# Nanobody substitutions at an interface with phosphoglucosamine mutase

The target was phosphoglucosamine mutase from Thermosulfurimonas dismutans, possibly a single domain of it.

Target sequence: MSVPQVLKNVKVKVKKPLDEIEGLSEKVRSIKEMLGDKGRILVRPSGTEPKYRVMVEGEDRGFIEELAEEVADFIKQRLC

Starting nanobody, numbered sequentially rather than by an antibody scheme: EVQLVESGGGLVQAGGSLRLSCVASGITEPLYGYAWYRQPPGNERDWVATILKKYLRYADSVKGRFTVSRDNAKNTLYLQMNSLEPEDTATYYCWDVRRLIWGQGTLVTVSS

Predicted starting complex, target first:
């Protein structure tokens, strides 16, 4: 994989389906737009733990690290 | 309550320039980041540009022609639009990246 990637694990108190986390869909869509076709974002619940995984990939490591941290904080604010 | 108000729209000839402003009111801390979107007549909103901390990102269609900047002392985001084309005709919206709040929009019409 030649494209930089950042992974964040977000510990929460309760898991919800992604579409029940208020505003998350809009946040993810805006990030996909900013990243363009050379980057992507995935948000998934972890299988056995009360955690979400946030993966952002793109050409600028500093930018994708900032985006990943913003999404992680967004999830914490809603689920912790 | 935080509100975003855009201004500076108007009628301009192709090749011309406009500067849009977005003023945030009701805020007591620096904004995390702003984005500009535009909605051409009869179409969906398209992303234009984002300023997020030190990071600046632009849609390919505006890169090199538009510049986003901010003045934190005034809680104001700017969009400098140069070399305007009729395809830039749209209502331009300011969006608070963290709070997910939209402004009311300001209309830009570019005539040939």
């Amino acid at each position: 994989m030649s494209v930089p990637q950042v992974l964040k694990n977000v510990k929460v108190k309760v898991k919800k389906p992604l579409d029940e986390i208020e505003g998350l869909s809009e946040k993810v869509r805006s990030i996909k737009e900013m990243l363009g076709d050379k980057g992507r974002i995935l948000v998934r619940p972890s299988g056995t733990e009360p955690k979400y995984r946030v993966m952002v990939e793109g050409e600028d490591r500093g930018f994708i690290e900032e985006l990943a941290e913003e999404v992680a904080d967004f999830i914490k604010q809603r689920l912790c | 309550e935080v509100q975003l108000v855009e201004s500076g729209g108007g009628l301009v000839q192709a090749g011309g320039s406009l500067r849009l402003s977005c003023v945030a009111s009701g805020i007591t801390e620096p904004l995390y980041g702003y984005a500009w979107y535009r909605q051409p007549p009869g179409n969906e909103r398209d992303w234009v540009a984002t300023i997020l901390k030190k990071y600046l990102r632009y849609a390919d269609s505006v890169k090199g022609r538009f510049t986003v900047s901010r003045d934190n002392a005034k809680n104001t985001l700017y969009l400098q639009m140069n070399s305007l084309e009729p395809e830039d005709t749209a209502t331009y919206y300011c969006w608070d990246v963290r709070r997910l709040i939209w402004g009311q929009g300001t209309l830009v019409t570019v005539s040939s």

All structures and effects described here are predictions from a structural model, unverified by measurement.

## CDR2 near target M34 and E66

Trial 1 introduced T50→Y/L52→A into the starting binder, the initial reference. T50 had rested against target M34, and L52 against target E66. Predicted binding was far worse than that of the reference. Y50 reached target M34, F63 and L67 and hydrogen-bonded to E70, but A52 only grazed E66, and binder Y32 lost its contacts. The bulky ring or the shortened leucine may have disturbed the fit.

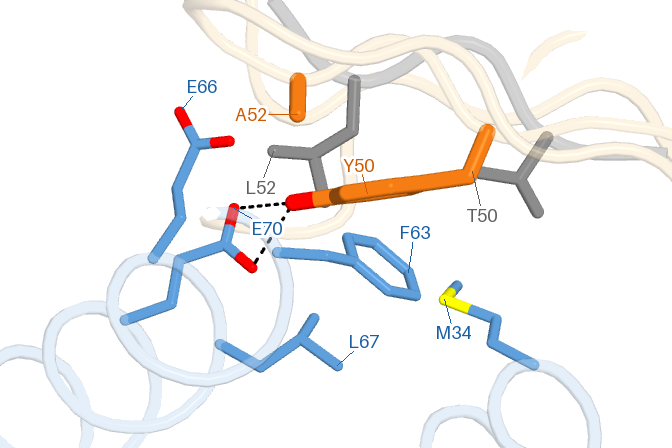
T50→Y/L52→A beside target M34, F63, E66, L67 and E70, with old side chains gray, new ones orange and target residues blue. These views use one predicted model apiece and draw its polar contacts as dashes; some don't hold up in repeat predictions, and the text doesn't count them.

Trial 2 changed the same two contacts with T50→K/L52→K. In the model, this made the binder far inferior to the reference. No reliable binding pose emerged, so new contacts could not be assigned. Long, charged side chains may be hard to accommodate near the nonpolar target M34.

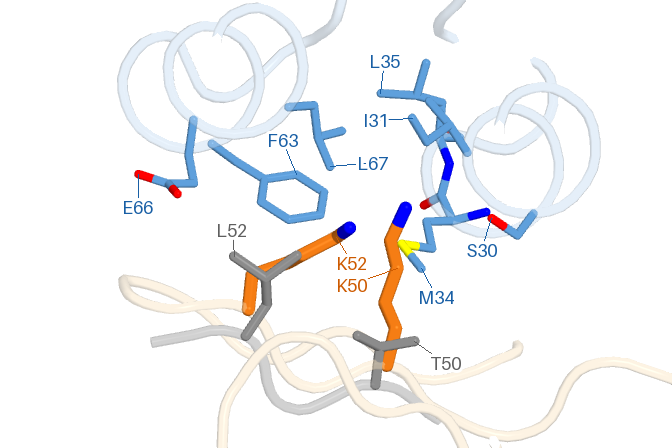
T50→K/L52→K overlaid on the earlier design's pose, with target S30, I31, M34, L35, F63, E66 and L67.

## CDR3 along the helix bearing target E26

Trial 3 tested W95→T, replacing a CDR3 tryptophan that lay against target E26 and S30 and hydrogen-bonded to E26. The predicted consequence was impaired binding. T95 made no lasting contact, and binder W102 also lost its hydrogen bond to target E26. Threonine was probably too short to fill the space left by the indole ring.

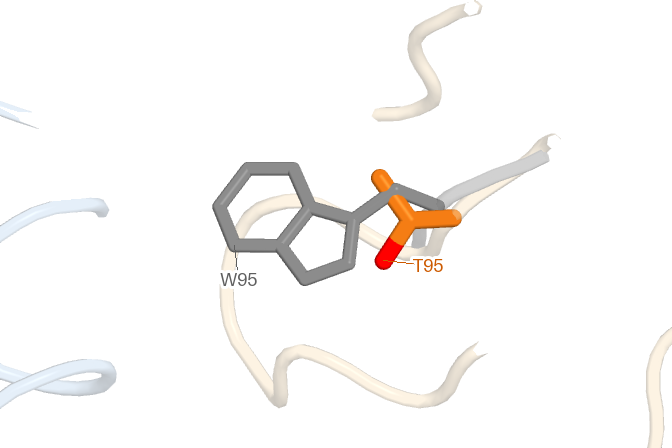
W95→T, with the old binder overlaid on the new pose and no target residue close enough to draw.

Trial 4 made L100→I, where leucine had touched target G23 and F74. The modelled complex appeared more stable, and this variant became the reference. I100 kept target F74 and met E26 and K27 in place of G23, while binder Y37 and R45 formed hydrogen bonds to target S30. Branching nearer the backbone may have seated the side chain better against the helix.

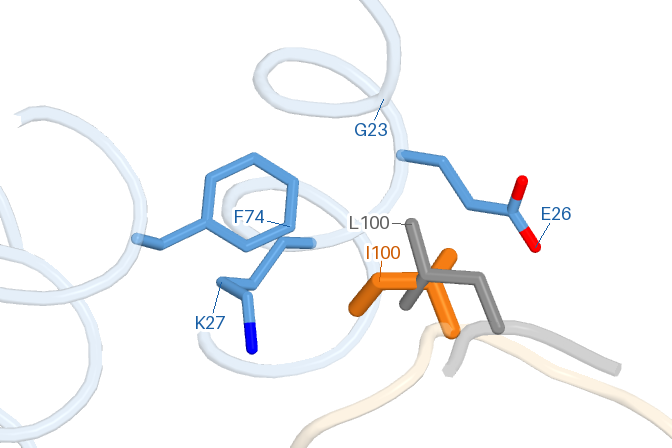
L100→I with target G23, E26, K27 and F74.

## CDR2 near target F63

Trial 5 tested Y55→H. In the reference, this tyrosine contacted target D60, G62, F63 and E66. The variant was predicted to bind more tightly and was carried forward. H55 hydrogen-bonded to target E66 through both side chain and backbone, and the backbones of binder K53 and K54 also bonded to E66, although K53 lost its salt bridge. The smaller ring probably placed a hydrogen-bond donor within easier reach of the carboxylate.

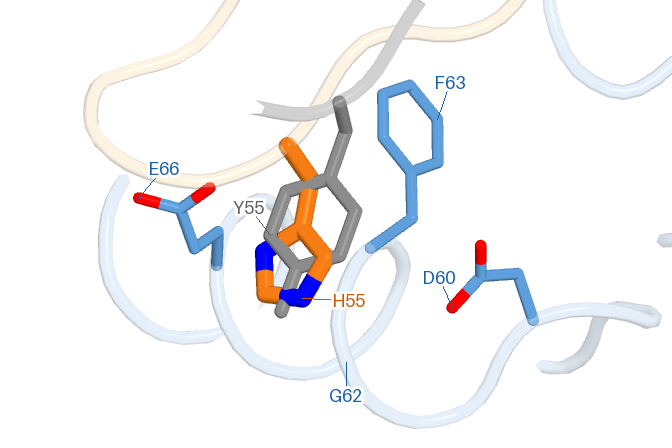
Y55→H with target D60, G62, F63 and E66.

Trial 6 made R57→N. The arginine by then formed salt bridges with target E59 and D60 and lay against F63. Predicted binding was on par with the reference, which was kept. N57 retained only the F63 contact, suggesting that the salt bridges contributed little, as is common for ion pairs exposed to water.

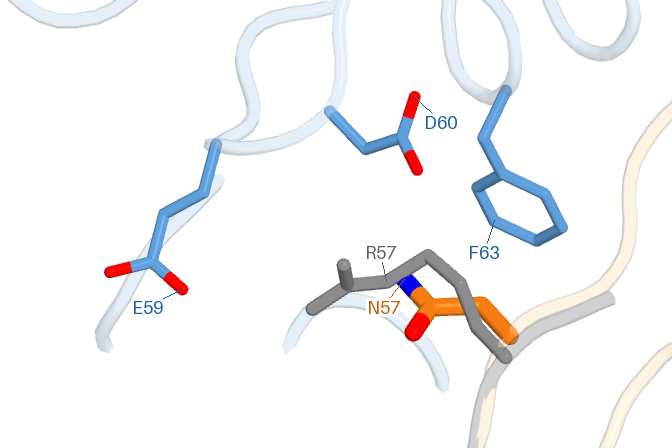
R57→N with target E59, D60 and F63.

Trial 7 replaced the same salt-bridging arginine with R57→K. This left the binder level with the reference in predicted affinity, and it was not adopted. Despite its charge, K57 also touched only target F63, again implying that those ion pairs were dispensable.

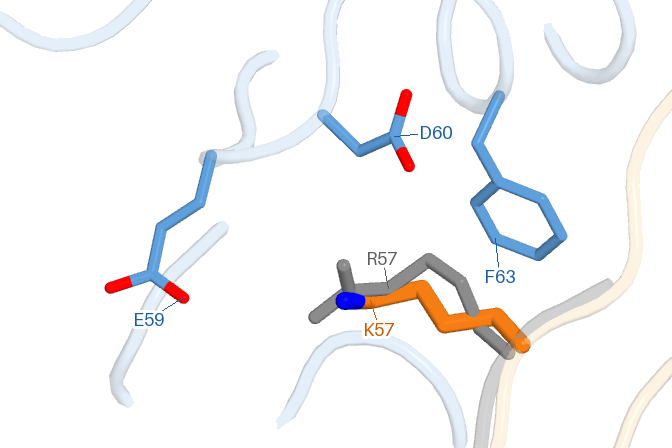
R57→K with target E59, D60 and F63.

## The CDR loops along the helix bearing target E70

Trial 8 combined R98→K/I100→L. R98 had leaned on target E70, and I100 on target E26, K27 and F74. No net effect on binding was predicted, and the reference stood. K98 lightly brushed target K27, E70, F74 and Q77, while L100 contacted G23, K27 and F74. Both substitutions preserved the chemistry of their positions, but since leucine had fared worse than isoleucine earlier, opposing effects may have cancelled.

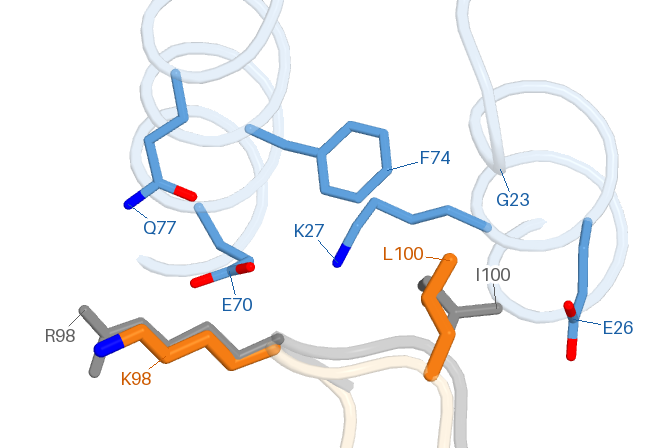
R98→K/I100→L with target G23, E26, K27, E70, F74 and Q77.

Trial 9 paired Y32→H/R57→Y. Y32, in CDR1, no longer had a consistent contact, while R57 still engaged target E59, D60 and F63. The computed complex appeared more stable, and both substitutions entered the reference. H32 only skimmed target E70. Y57 lay against target G62, F63 and E66, hydrogen-bonding to E66 and the G62 backbone, and binder Y37, W47 and W95 gained contacts with target M34 or F63. A ring offering both surface and a hydroxyl plausibly suited this site, although neither substitution was tested alone.

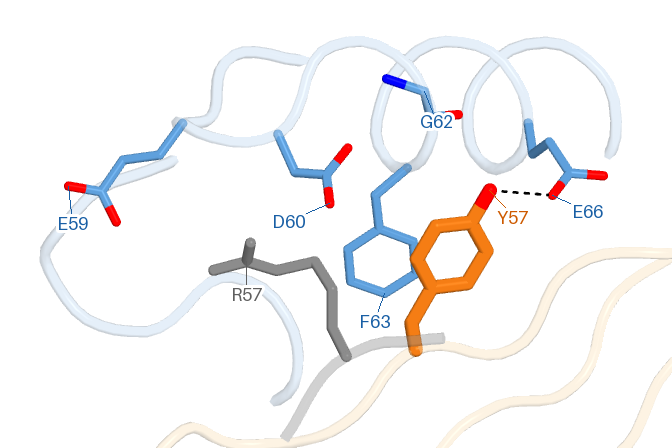
R57→Y with target E59, D60, G62, F63 and E66.

Trial 10 made I100→N, replacing the isoleucine that rested on target E26, K27 and F74. The variant was predicted to bind more loosely than the reference. N100 hydrogen-bonded to the backbone of target G23 and still touched K27, but lost E26 and F74. The added bond probably could not replace nonpolar contact with the phenyl ring.

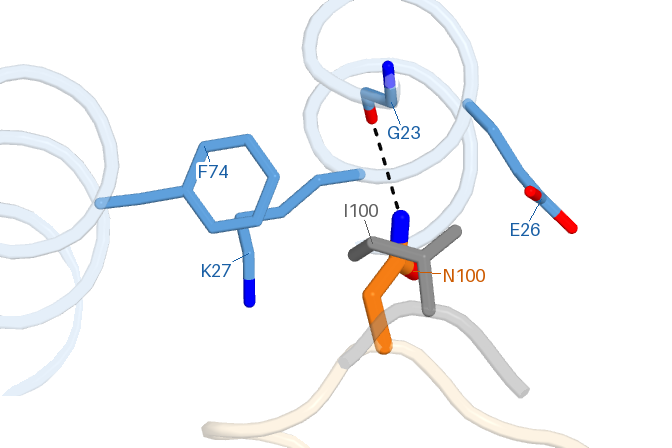
I100→N with target G23, E26, K27 and F74.

Trial 11 tested R98→Q. In this reference, R98 formed a salt bridge with target E70, ran along D73, F74 and Q77, and hydrogen-bonded to R78 through a backbone atom. Predicted binding was worse after the substitution. Q98 made only glancing contacts with target K27, E70, F74 and R78. The shorter, neutral side chain likely gave up both reach and attraction to this acidic patch.

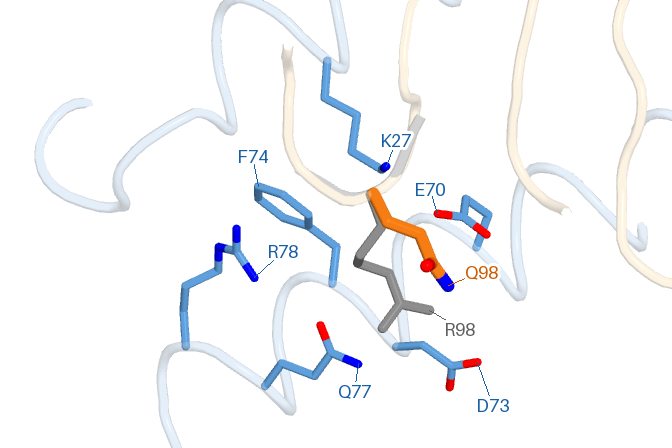
R98→Q with target K27, E70, D73, F74, Q77 and R78.

Trial 12 made the reversion H55→Y, removing a histidine that touched and hydrogen-bonded to target E66. The binder was modelled as inferior to the reference. Y55 contacted target G62 and E66 without that bond, and binder Y57 lost both of its hydrogen bonds. As in trial 5, histidine seemed the better partner for E66, and two neighbouring tyrosines may also have crowded each other.

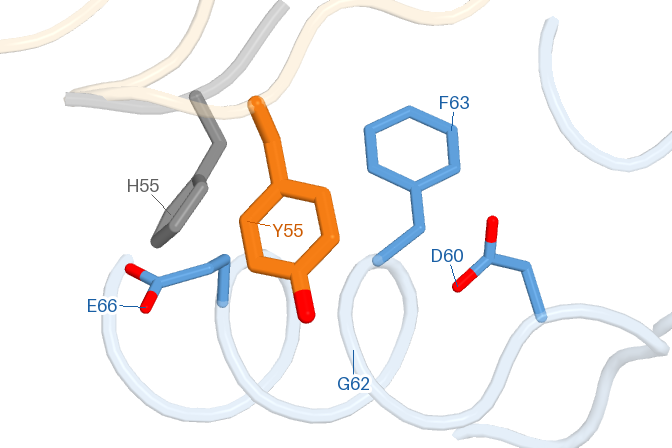
H55→Y with target D60, G62, F63 and E66.

Trial 13 combined H32→F/R98→S. H32 had been in marginal contact with target E70, while R98 spanned target E70 to R78. A large impairment of binding was predicted. F32 found no steady partner, and S98 made only a hydrogen bond to target E70. Losing the arginine's charge and length probably contributed, but its share could not be separated from that of F32.

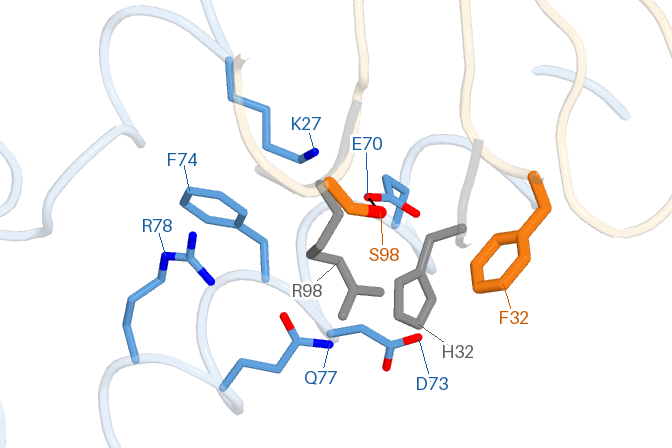
H32→F/R98→S with target K27, E70, D73, F74, Q77 and R78.

Trial 14 tested R98→N, again replacing the salt-bridge partner of target E70. The predicted complex appeared less stable than the reference. N98 hydrogen-bonded to target Q77 and kept the backbone bond to R78, but lost E70, D73 and F74. Neutral hydrogen bonding seemed insufficient to make up for the arginine.

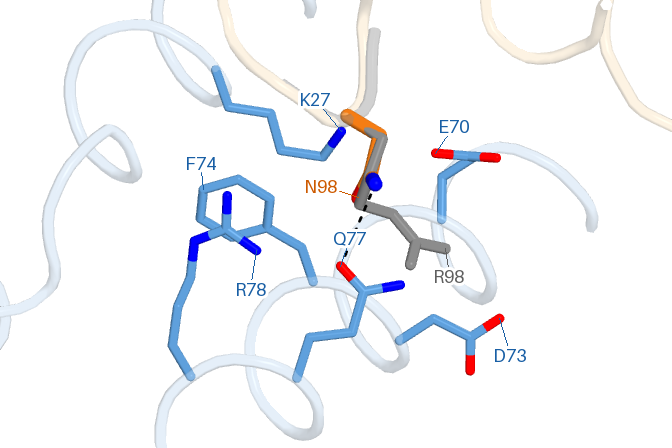
R98→N with target K27, E70, D73, F74, Q77 and R78.

## The rim and centre of the contact surface

Trial 15 made K54→E at a CDR2 lysine that scarcely reached target E66. The variant was predicted to bind about as tightly as the reference and was not retained. E54 had no persistent contact. The side chain probably faced solvent, where even a charge reversal mattered little.

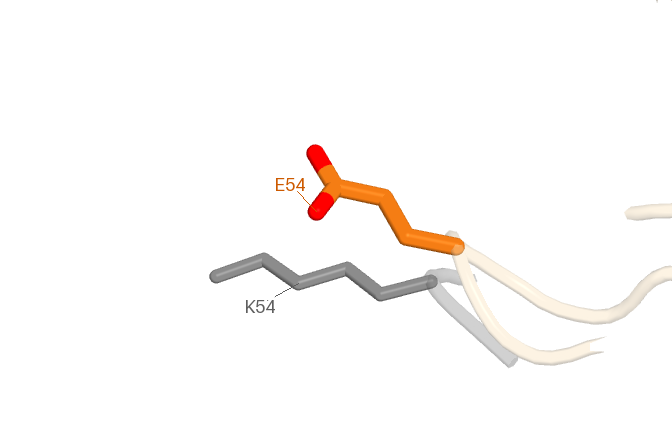
K54→E, with no target residue close enough to draw.

Trial 16 tested I100→V at the contact with target E26, K27 and F74. Computed binding matched that of the reference, so isoleucine stayed. V100 kept all three contacts, suggesting that a branched, nonpolar side chain sufficed even when one carbon shorter.

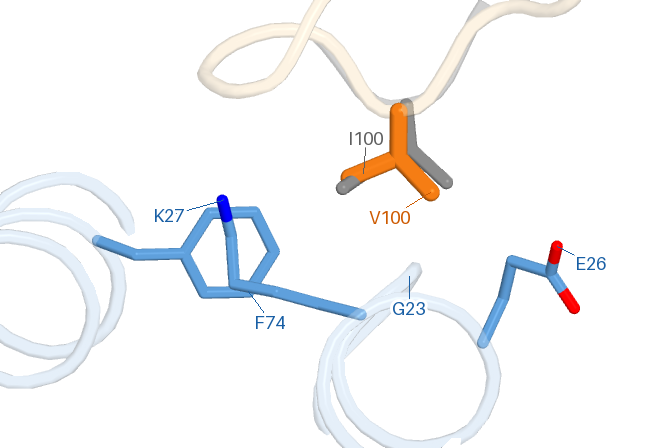
I100→V with target G23, E26, K27 and F74.

Trial 17 made T50→V, where threonine sat against target M34 and F63. By prediction, this made the binder far inferior to the reference. V50 kept both contacts, but binder Y37 and W95 lost target M34, and W95 also lost K27. Valine is nearly the same size as threonine, so the hydroxyl may have helped organize the binding face. The contacts did not fully explain so large an effect.

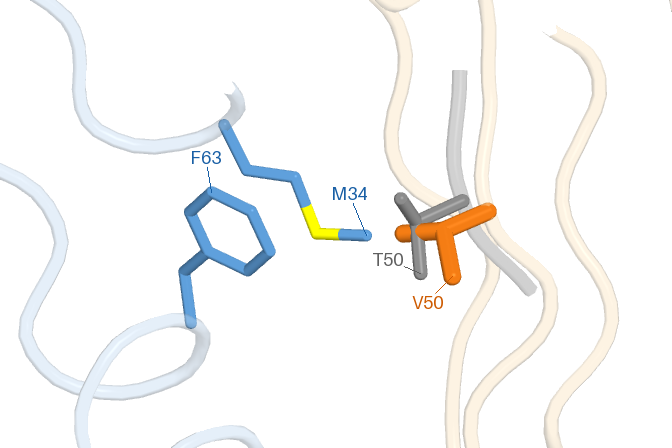
T50→V with target M34 and F63.

Trial 18 tested L52→Y, enlarging the leucine that rested on target E66. The predicted result was a severe loss of binding. Y52 kept E66 and added a hydrogen bond to target E70, but binder T50 lost target M34, and Y57 lost its bond to target G62. The larger ring may have displaced its neighbours at a cost exceeding its own gains.

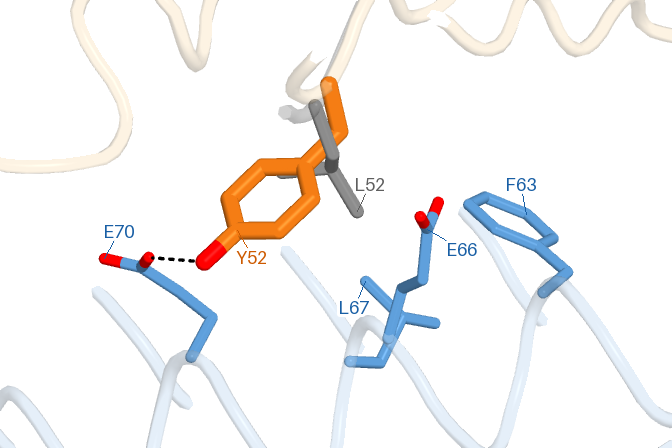
L52→Y with target F63, E66, L67 and E70.

Trial 19 made R98→W at the arginine that paired with target E70 and lined D73, F74 and Q77. The modelled complex appeared less stable than the reference. W98 still covered target D73, F74 and Q77, but lacked the salt bridge and the bond to R78. Bulk alone seemed inadequate, as only lysine, the other cation, had appeared at this position without a predicted loss.

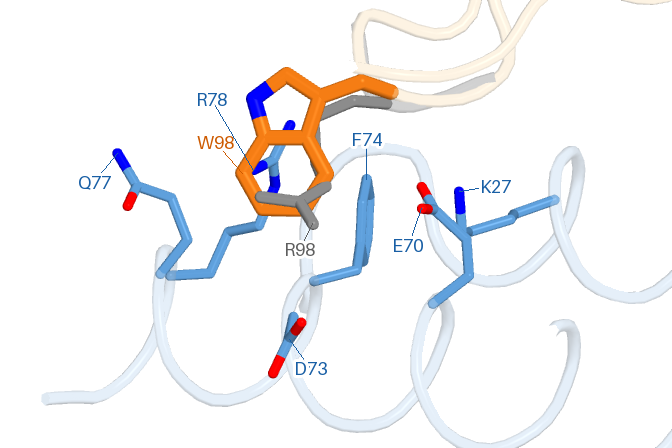
R98→W with target K27, E70, D73, F74, Q77 and R78.

## The interface as a whole

The best design came from trial 9 and carried Y32→H/Y55→H/R57→Y/L100→I. It was predicted to bind far better than the starting nanobody, with a confidently modelled interface.

Final sequence: EVQLVESGGGLVQAGGSLRLSCVASGITEPLHGYAWYRQPPGNERDWVATILKKHLYYADSVKGRFTVSRDNAKNTLYLQMNSLEPEDTATYYCWDVRRIIWGQGTLVTVSS

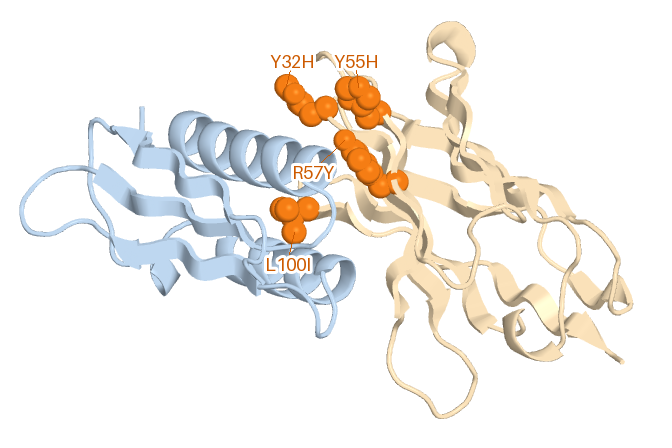
The final complex, with the target pale blue, the binder pale orange and side chains differing from the start shown as orange spheres.

The predictions favor a binder that covers target M34 and F63 closely and supplies polar partners for target E66 and E70. At the centre, they favor the small, polar T50, the medium-sized L52 and the large W95, flanked by the untested framework aromatics Y37 and W47. Near target E66, they favor histidine at binder position 55 and tyrosine at 57, the latter tested only together with H32. Position 98 appears to need a long cation near target E70, and position 100 a nonpolar side chain against target F74, preferably isoleucine or valine.

Charge seemed unimportant at binder positions 54 and 57. The predictions argue against replacing T50, enlarging L52, shrinking W95, neutralizing position 98 or making position 100 polar. They also disfavor gaining one hydrogen bond at the expense of the surrounding fit.